# Shaping a minibinder against TsaB

On the bacterial protein TsaB, the dimerization subunit of the tRNA threonylcarbamoyltransferase complex, neighboring helices form a largely nonpolar surface bordered by charged side chains. An 80-residue minibinder covers this surface with two helices of its own. All structures and binding effects described here are computed from modelled interfaces, and none is measured.

Target sequence: MILTIRTDKPESEIGLFDSHTKVAYQSWYAHRQLAETIHHRISIILEDNNKTLGDISGIVVYKGPGSFTGLRIGMSVANALAYSMDVPIVAQSGADWTGKGIDALQNGQNENSITPEYGSAANITKPRK

Starting binder sequence: QFSSKEWIKFIFKSARQLATDLLEEYKEIKDGDEDEAEDLRELAKAAVSFMEELARRSSDSPEAEEIKNLAKELKKQFGL

The two are predicted to dock like this:
Amino acid sequence: MILTIRTDKPESEIGLFDSHTKVAYQSWYAHRQLAETIHHRISIILEDNNKTLGDISGIVVYKGPGSFTGLRIGMSVANALAYSMDVPIVAQSGADWTGKGIDALQNGQNENSITPEYGSAANITKPRK
Amino acid sequence: QFSSKEWIKFIFKSARQLATDLLEEYKEIKDGDEDEAEDLRELAKAAVSFMEELARRSSDSPEAEEIKNLAKELKKQFGL
């Protein structure tokens, strides 16, 4: 199963994919409670589909544009999961980010750890000056 | 569920990863962009809230004391 994570807005999203087939999807209003809620949401989507953490074979993360704090939390959680389960991780943007990410994982790509760059798509907050 | 060893390992790693990333980035930008420093401070507040709740909910775990101390370090470094 591929786990997808998108945390660019107050409403966060996770999905489970079997190859390119969306098996499950969940969204919730995380606003200021993303770090406290995301782990429980991952456990629910796995449990509801009779899966465990060990069934995750790869991770796709939405890298932006969007909320700096939301994207950072989502990336840190995804990086920790990739490390803990020893699975590949990739970051993508754009409307087809899940499909592109699954293609990348199927092609053997692994970014190992997702990091934002200042002035990148992951950091869309304009300087206030 | 949440009480399995795999879940505990994952959640504590998430907390550690977030704290480590924040401390490293703050050192790199503290001289420069005030807007970025404020964004990191907001993230640090969210991280501390998560870590303190995690330590409270997992008080019998050996990792709980480590995460509680790391939350204190974040508070100190970010002036929270």
């Amino acid at each position: 199963m591929i786990l997808t994570i998108r945390t660019d807005k107050p409403e966060s999203e996770i999905g489970l994919f079997d190859s390119h087939t969306k098996v499950a999807y969940q969204s919730w209003y995380a606003h200021r409670q993303l770090a406290e809620t995301i782990h429980h949401r991952i456990s629910i989507i796995l449990e509801d589909n009779n899966k465990t953490l060990g069934d995750i074979s790869g991770i796709v993360v939405y890298k932006g544009p969007g909320s700096f704090t939301g994207l950072r939390i989502g990336m840190s959680v995804a990086n920790a999961l990739a490390y803990s389960m020893d699975v590949p991780i990739v970051a993508q943007s754009g409307a087809d980010w899940t499909g592109k990410g699954i293609d990348a994982l199927q092609n053997g790509q692994n970014e190992n750890s997702i990091t934002p760059e200042y002035g990148s798509a992951a950091n869309i907050t304009k300087p206030r000056k | 569920q949440f009480s399995s060893k795999e879940w505990i390992k994952f959640i504590f790693k998430s907390a550690r990863q977030l704290a480590t990333d924040l401390l490293e980035e703050y050192k790199e930008i503290k001289d420069g962009d005030e807007d970025e420093a404020e964004d990191l401070r907001e993230l640090a507040k969210a991280a501390v809230s998560f870590m303190e709740e995690l330590a409270r909910r997992s008080s019998d775990s050996p990792e709980a004391e480590e995460i509680k101390n790391l939350a204190k370090e974040l508070k100190k470094q970010f002036g929270l």

In the starting model, the binder's first helix lays W7 and F10 into a patch that includes target I42, L53, V77 and L81. Farther along, binder S14 hydrogen-bonds to target H39, and binder E25 forms a salt bridge with target R72. From the second helix, L43 rests against target T69, R72 and I73, while F50 covers target A35 and H39.

Each round makes mutations in the binder and compares the result with the parent sequence, the best design up to that point.

## The second helix and its margins

Round 1 combines E36Q and E42Y, and the calculation disfavors the pair. In the parent, binder E36 only grazes target Y118, and binder E42 has no consistent partner. Both mutations remove a negative charge, but the variant cannot be placed reliably on the target, so contacts do not explain the loss.

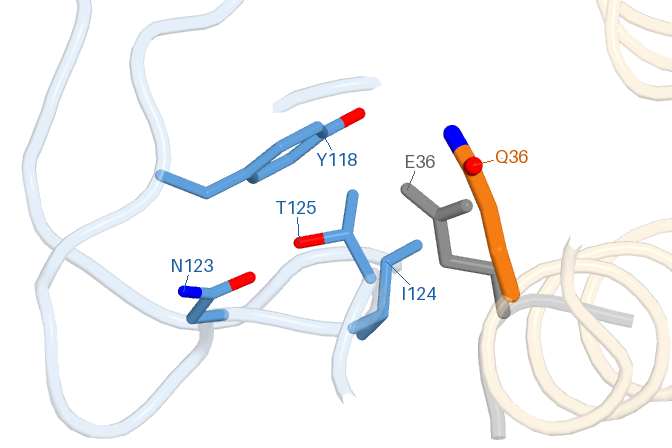
The E36Q site near target Y118, N123, I124 and T125, with the old side chain in gray, the new one in orange and target residues in blue. Each close-up shows one of several predicted models, with close polar atoms joined by dashes; some don't hold up in repeat predictions, and the text doesn't count them.

Round 2 makes D35E, which is predicted to be harmless but brings no gain. The side chain grows by one methylene and keeps its charge, and neither version engages the target steadily. The parent sequence stays.

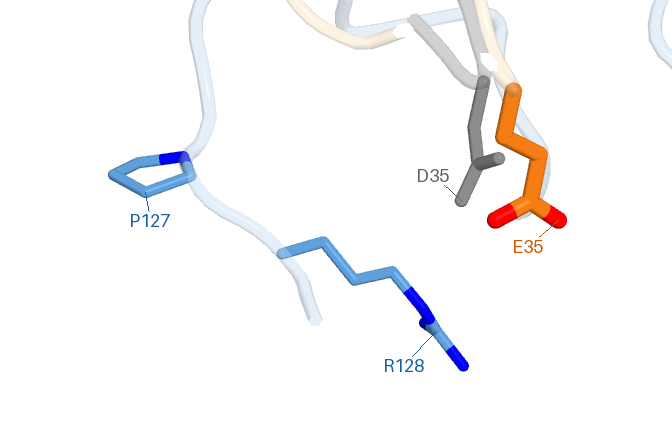
The D35E mutation beside target P127 and R128.

In round 3, E42P with F50L gives a poorer predicted binder. Leucine only brushes target A35 and H39, which the phenylalanine ring covers. Binder position 42 has no lasting contact in either model, but proline lacks the backbone amide hydrogen that a helix uses for hydrogen bonding. Looser packing or a strained helix could each be responsible.

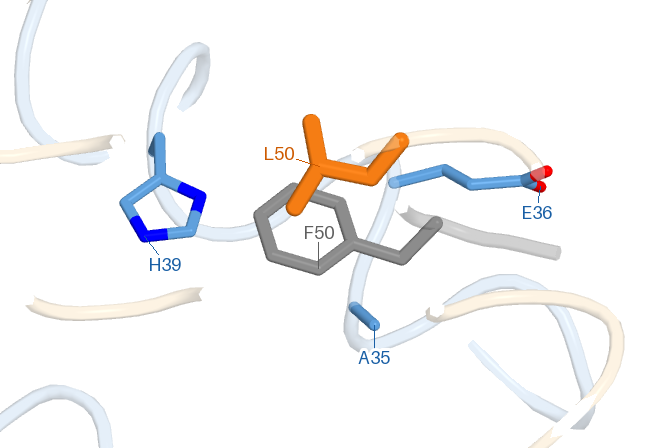
The F50L mutation with target A35, E36 and H39.

## The nonpolar patch and its rim

Round 4 introduces F10I, L18I and F50H, and the variant is predicted to bind more weakly. Binder F10 reaches target H39, I42, L53, V77, A80 and L81, whereas isoleucine retains only L53. Binder I18 keeps target S76 but loses I73. Histidine at position 50 turns toward target E36, whose hydrogen bond with binder S49 disappears. With losses at all three sites, this round cannot apportion the cost.

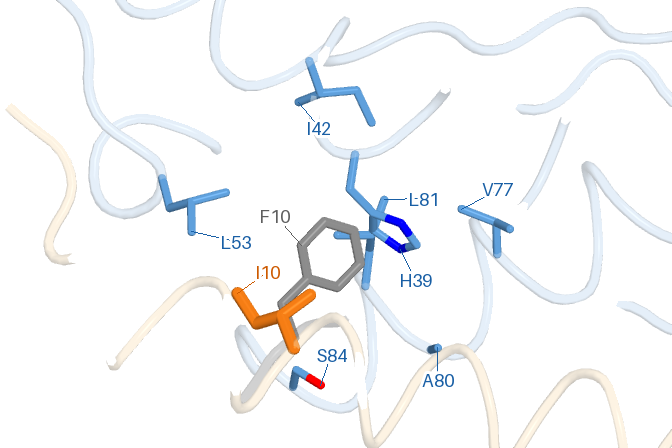
The F10I mutation among target H39, I42, L53, V77, A80, L81 and S84.

Round 5 tries F10D, S49L and F50L, and predicted binding is about unchanged. The binder, however, sits differently. Its D10 leaves the nonpolar patch and hydrogen-bonds to target N112, its L49 gives up the bond to target E36 and skims H39, and its L50 moves to target N79 and A80. The tie therefore says little about whether the original arrangement tolerates these residues, and the parent is retained.

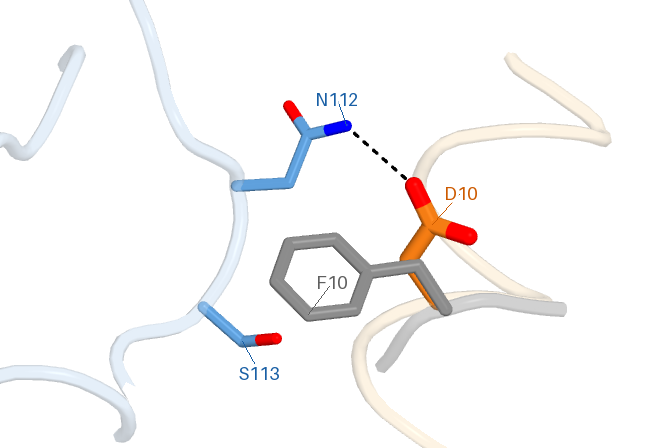
The F10D mutation near target N112 and S113, with the old binder superimposed on the new pose.

Round 6 combines F10I, E25Q and F50I, a set that the calculation strongly disfavors. No dependable pose emerges, so any explanation rests on the parent's contacts. Two interface rings give way to smaller side chains, and neutral glutamine cannot reproduce the salt bridge from binder E25 to target R72. Weakening several attachment points together may be more than the interface can absorb.

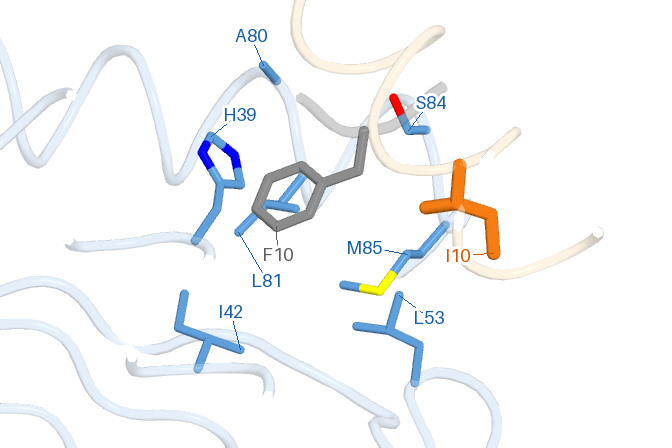
The F10I site with target H39, I42, L53, A80, L81, S84 and M85.

Round 7 makes F50H alone, and it is predicted to be harmful. As in round 4, histidine abandons target A35 and H39 for E36, and binder S49 loses its hydrogen bond to that glutamate. The smaller, more polar ring seems a poor substitute on this spot. It could account for at least part of the round 4 loss.

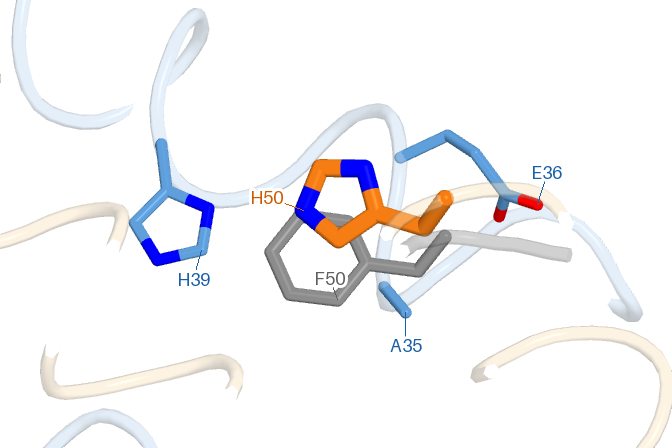
The F50H mutation beside target A35, E36 and H39.

In round 8, S49K leaves predicted binding essentially level. Lysine lies along target E36 and replaces the serine's hydrogen bond with a salt bridge. The added attraction may be offset by the cost of desolvating the charges and ordering a flexible side chain. The mutation is not kept.

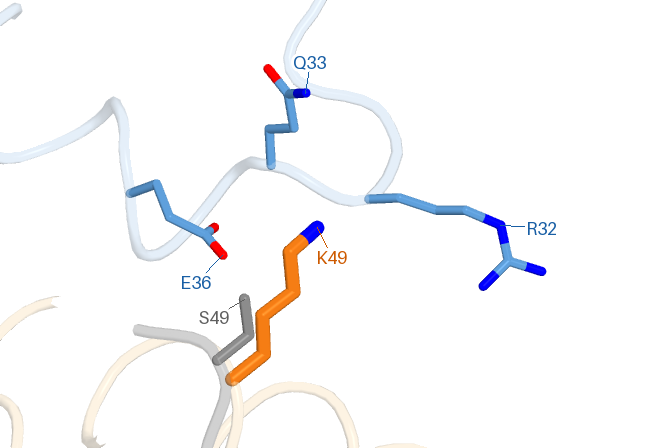
The S49K mutation with target R32, Q33 and E36.

Round 9 tests W7Y and yields a poorer predicted binder. Tryptophan spans target I42, S43, L46 and L53, while the tyrosine variant has no trustworthy placement. Aromatic character alone is apparently insufficient: the broad indole probably covers nonpolar surface that a single ring with a polar tip cannot.

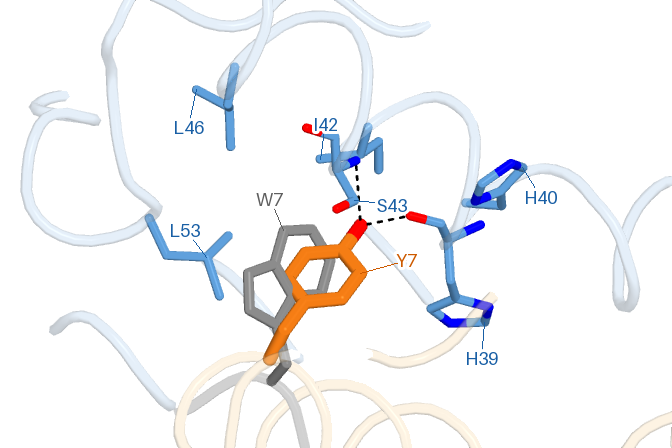
The W7Y mutation among target H39, H40, I42, S43, L46 and L53.

## Along the first helix

Round 10 pairs E24T with K27E, and the calculation favors the result. Neither position holds a steady contact with the target before or after, so the interface contacts offer no explanation. An indirect effect on the helix or its charge distribution is possible. Both mutations enter the parent sequence.

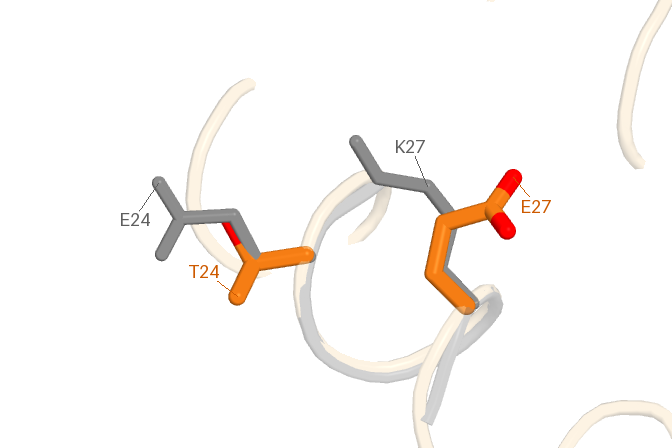
The E24T and K27E mutations, with no target residue near enough to be drawn.

With F10L, I11L and K13Y, the round 11 variant is predicted to bind more weakly. Binder position 11 still meets target H39, and position 13 still meets target A80 and Y83. Leucine at position 10, however, keeps only target A80 and L81 from the phenylalanine's footprint. Elsewhere, binder S14 loses its packing against target H39 and gains a backbone hydrogen bond with target S76. Thinner coverage of the patch may contribute, though no mutation is isolated.

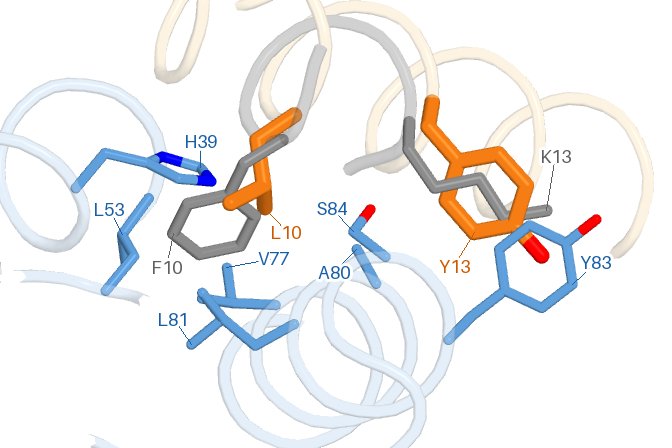
The F10L and K13Y mutations with target H39, L53, V77, A80, L81, Y83 and S84.

Round 12 reverses a charge with E28K, which is predicted to be helpful. Neither side chain has a stable target partner, yet the binder shifts: its F10 leaves target I42, V77 and A80 for S84 and M85, adding a backbone hydrogen bond with S84. The gain belongs to this mutation, although direct contacts do not reveal how it acts. E28K is carried forward.

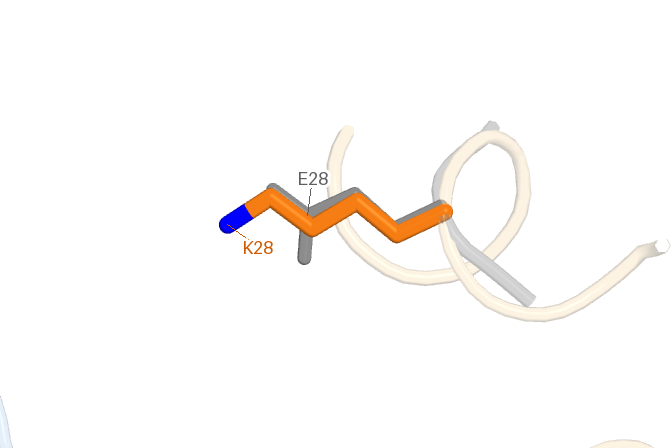
The E28K mutation, with the old binder superimposed on the new pose and no target residue close enough to show.

Round 13 brings Q17F and S49R, and the design is predicted to bind more tightly. Phenylalanine keeps the glutamine's contacts with target A80 and Y83 and adds N79, offering a flat nonpolar face to that helix. Arginine forms a salt bridge with target E36 and reaches the backbone of target R32 with a hydrogen bond. The binder shifts again, returning its F10 to target V77 and A80.

Lysine makes a similar salt bridge without benefit in round 8, which suggests that the new ring, the backbone bond or both matter more than the charge pair. Both mutations join the parent.

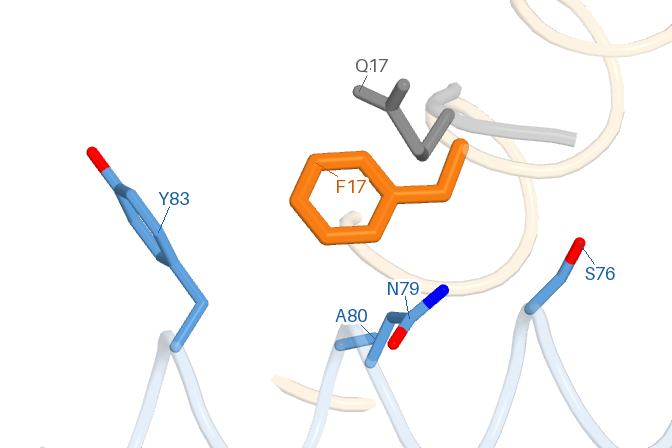
The Q17F mutation against target S76, N79, A80 and Y83, with the old binder superimposed on the new pose.

## Across the middle of the interface

Round 14 combines S14T and E25R, producing a much poorer predicted binder. Threonine preserves the hydrogen bond to target H39 and adds one to S84, but leaves target V77 as the binder slides. Arginine at position 25 loses the salt bridge with target R72 and bonds to target S76 instead. Placing a positive charge near R72 is a plausible cause, although threonine's extra methyl group could also disturb the fit.

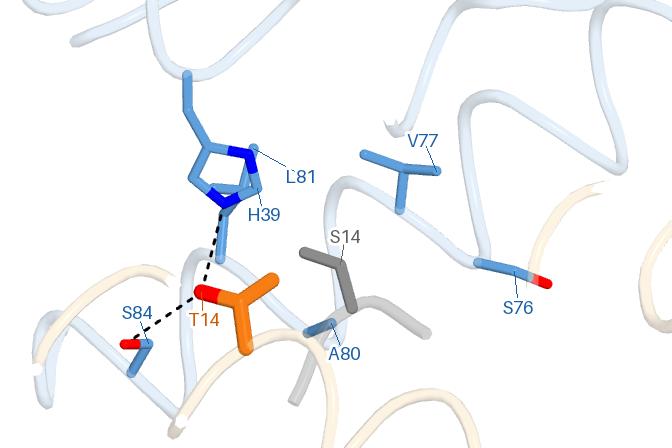
The S14T mutation among target H39, S76, V77, A80, L81 and S84.

In round 15, F10M and L43N together are predicted to be very harmful. Methionine touches target L53, L81 and S84, a narrower footprint than phenylalanine's. Asparagine gives up the leucine's contacts with target F68 and R72 and hydrogen-bonds to the backbone of target L34 and A35 as the pose shifts. Those bonds may not repay the cost of burying a polar amide where leucine sat, but the effects of the two mutations cannot be separated.

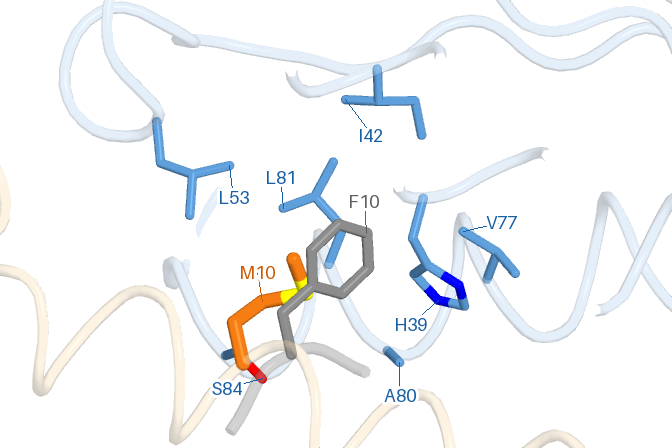
The F10M mutation with target H39, I42, L53, V77, A80, L81 and S84.

Round 16 makes F10I, A46L and V48I, and the combination is favored by the calculation. Binder A46 only skirts target E36 and I73, whereas leucine extends to target R32 and T69. Binder position 48 remains without a steady contact. Isoleucine at position 10 covers less than phenylalanine, meeting target L53, L81 and S84. Binder W7 also loses target L46, and binder F50 loses target H39.

The new leucine packing may outweigh these losses, though no single mutation can be credited. F10I has now appeared in both favored and disfavored variants, so the ring is dispensable in at least one setting. All three mutations are kept.

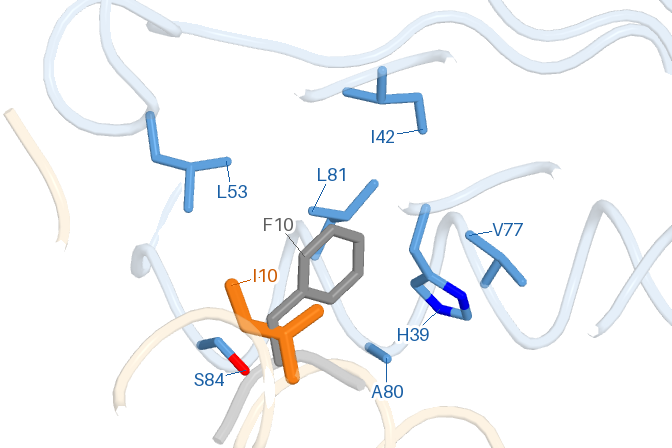
The F10I mutation facing target H39, I42, L53, V77, A80, L81 and S84.

## The assembled interface

The round 16 design is the best overall. It carries F10I, Q17F, E24T, K27E, E28K, A46L, V48I and S49R, has a confidently modelled interface, and is a far better predicted binder than the starting design.

Final binder sequence: QFSSKEWIKIIFKSARFLATDLLTEYEKIKDGDEDEAEDLRELAKLAIRFMEELARRSSDSPEAEEIKNLAKELKKQFGL

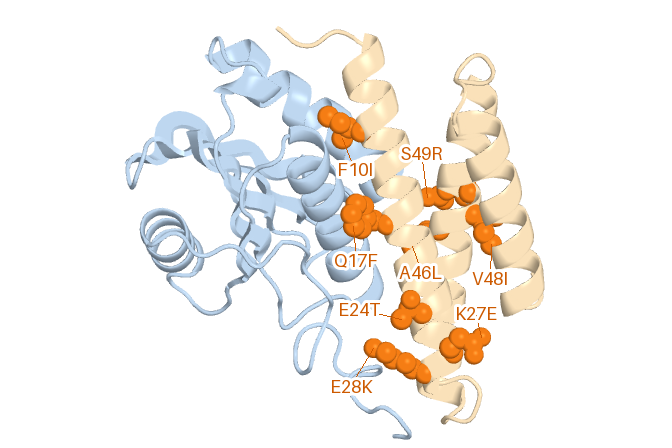
The whole final complex, with the target in pale blue, the binder in pale orange and side chains that differ from the start as orange spheres.

## What this TsaB surface asks of a binder

The predictions favor broad nonpolar coverage from both binder helices. Single mutations support tryptophan over tyrosine at position 7, against target I42 and L53, and phenylalanine over histidine at position 50, beside target A35. Position 10 faces target L53 and L81 and carries phenylalanine or isoleucine in the favored designs. Evidence from combined mutations points to phenylalanine at 17, by target A80 and Y83, and to leucines at 43 and 46, around target T69.

The favored designs surround this packing with complementary polar groups: serine at 14 for target H39, acidic residues at 21 and 25 for target R72, glutamate at 42 for target R32, and arginine at 49 for target E36 and the R32 backbone. Binder T24 and E27 as a pair, and K28 on its own, are also favored despite lacking steady target contacts.

Besides W7Y and F50H, the calculations argue against combinations that remove the negative charge at 25, make position 43 polar or put proline in the second helix. Added hydrogen bonds and salt bridges do not by themselves ensure tighter predicted binding, so each must be weighed against the packing and pairing it displaces.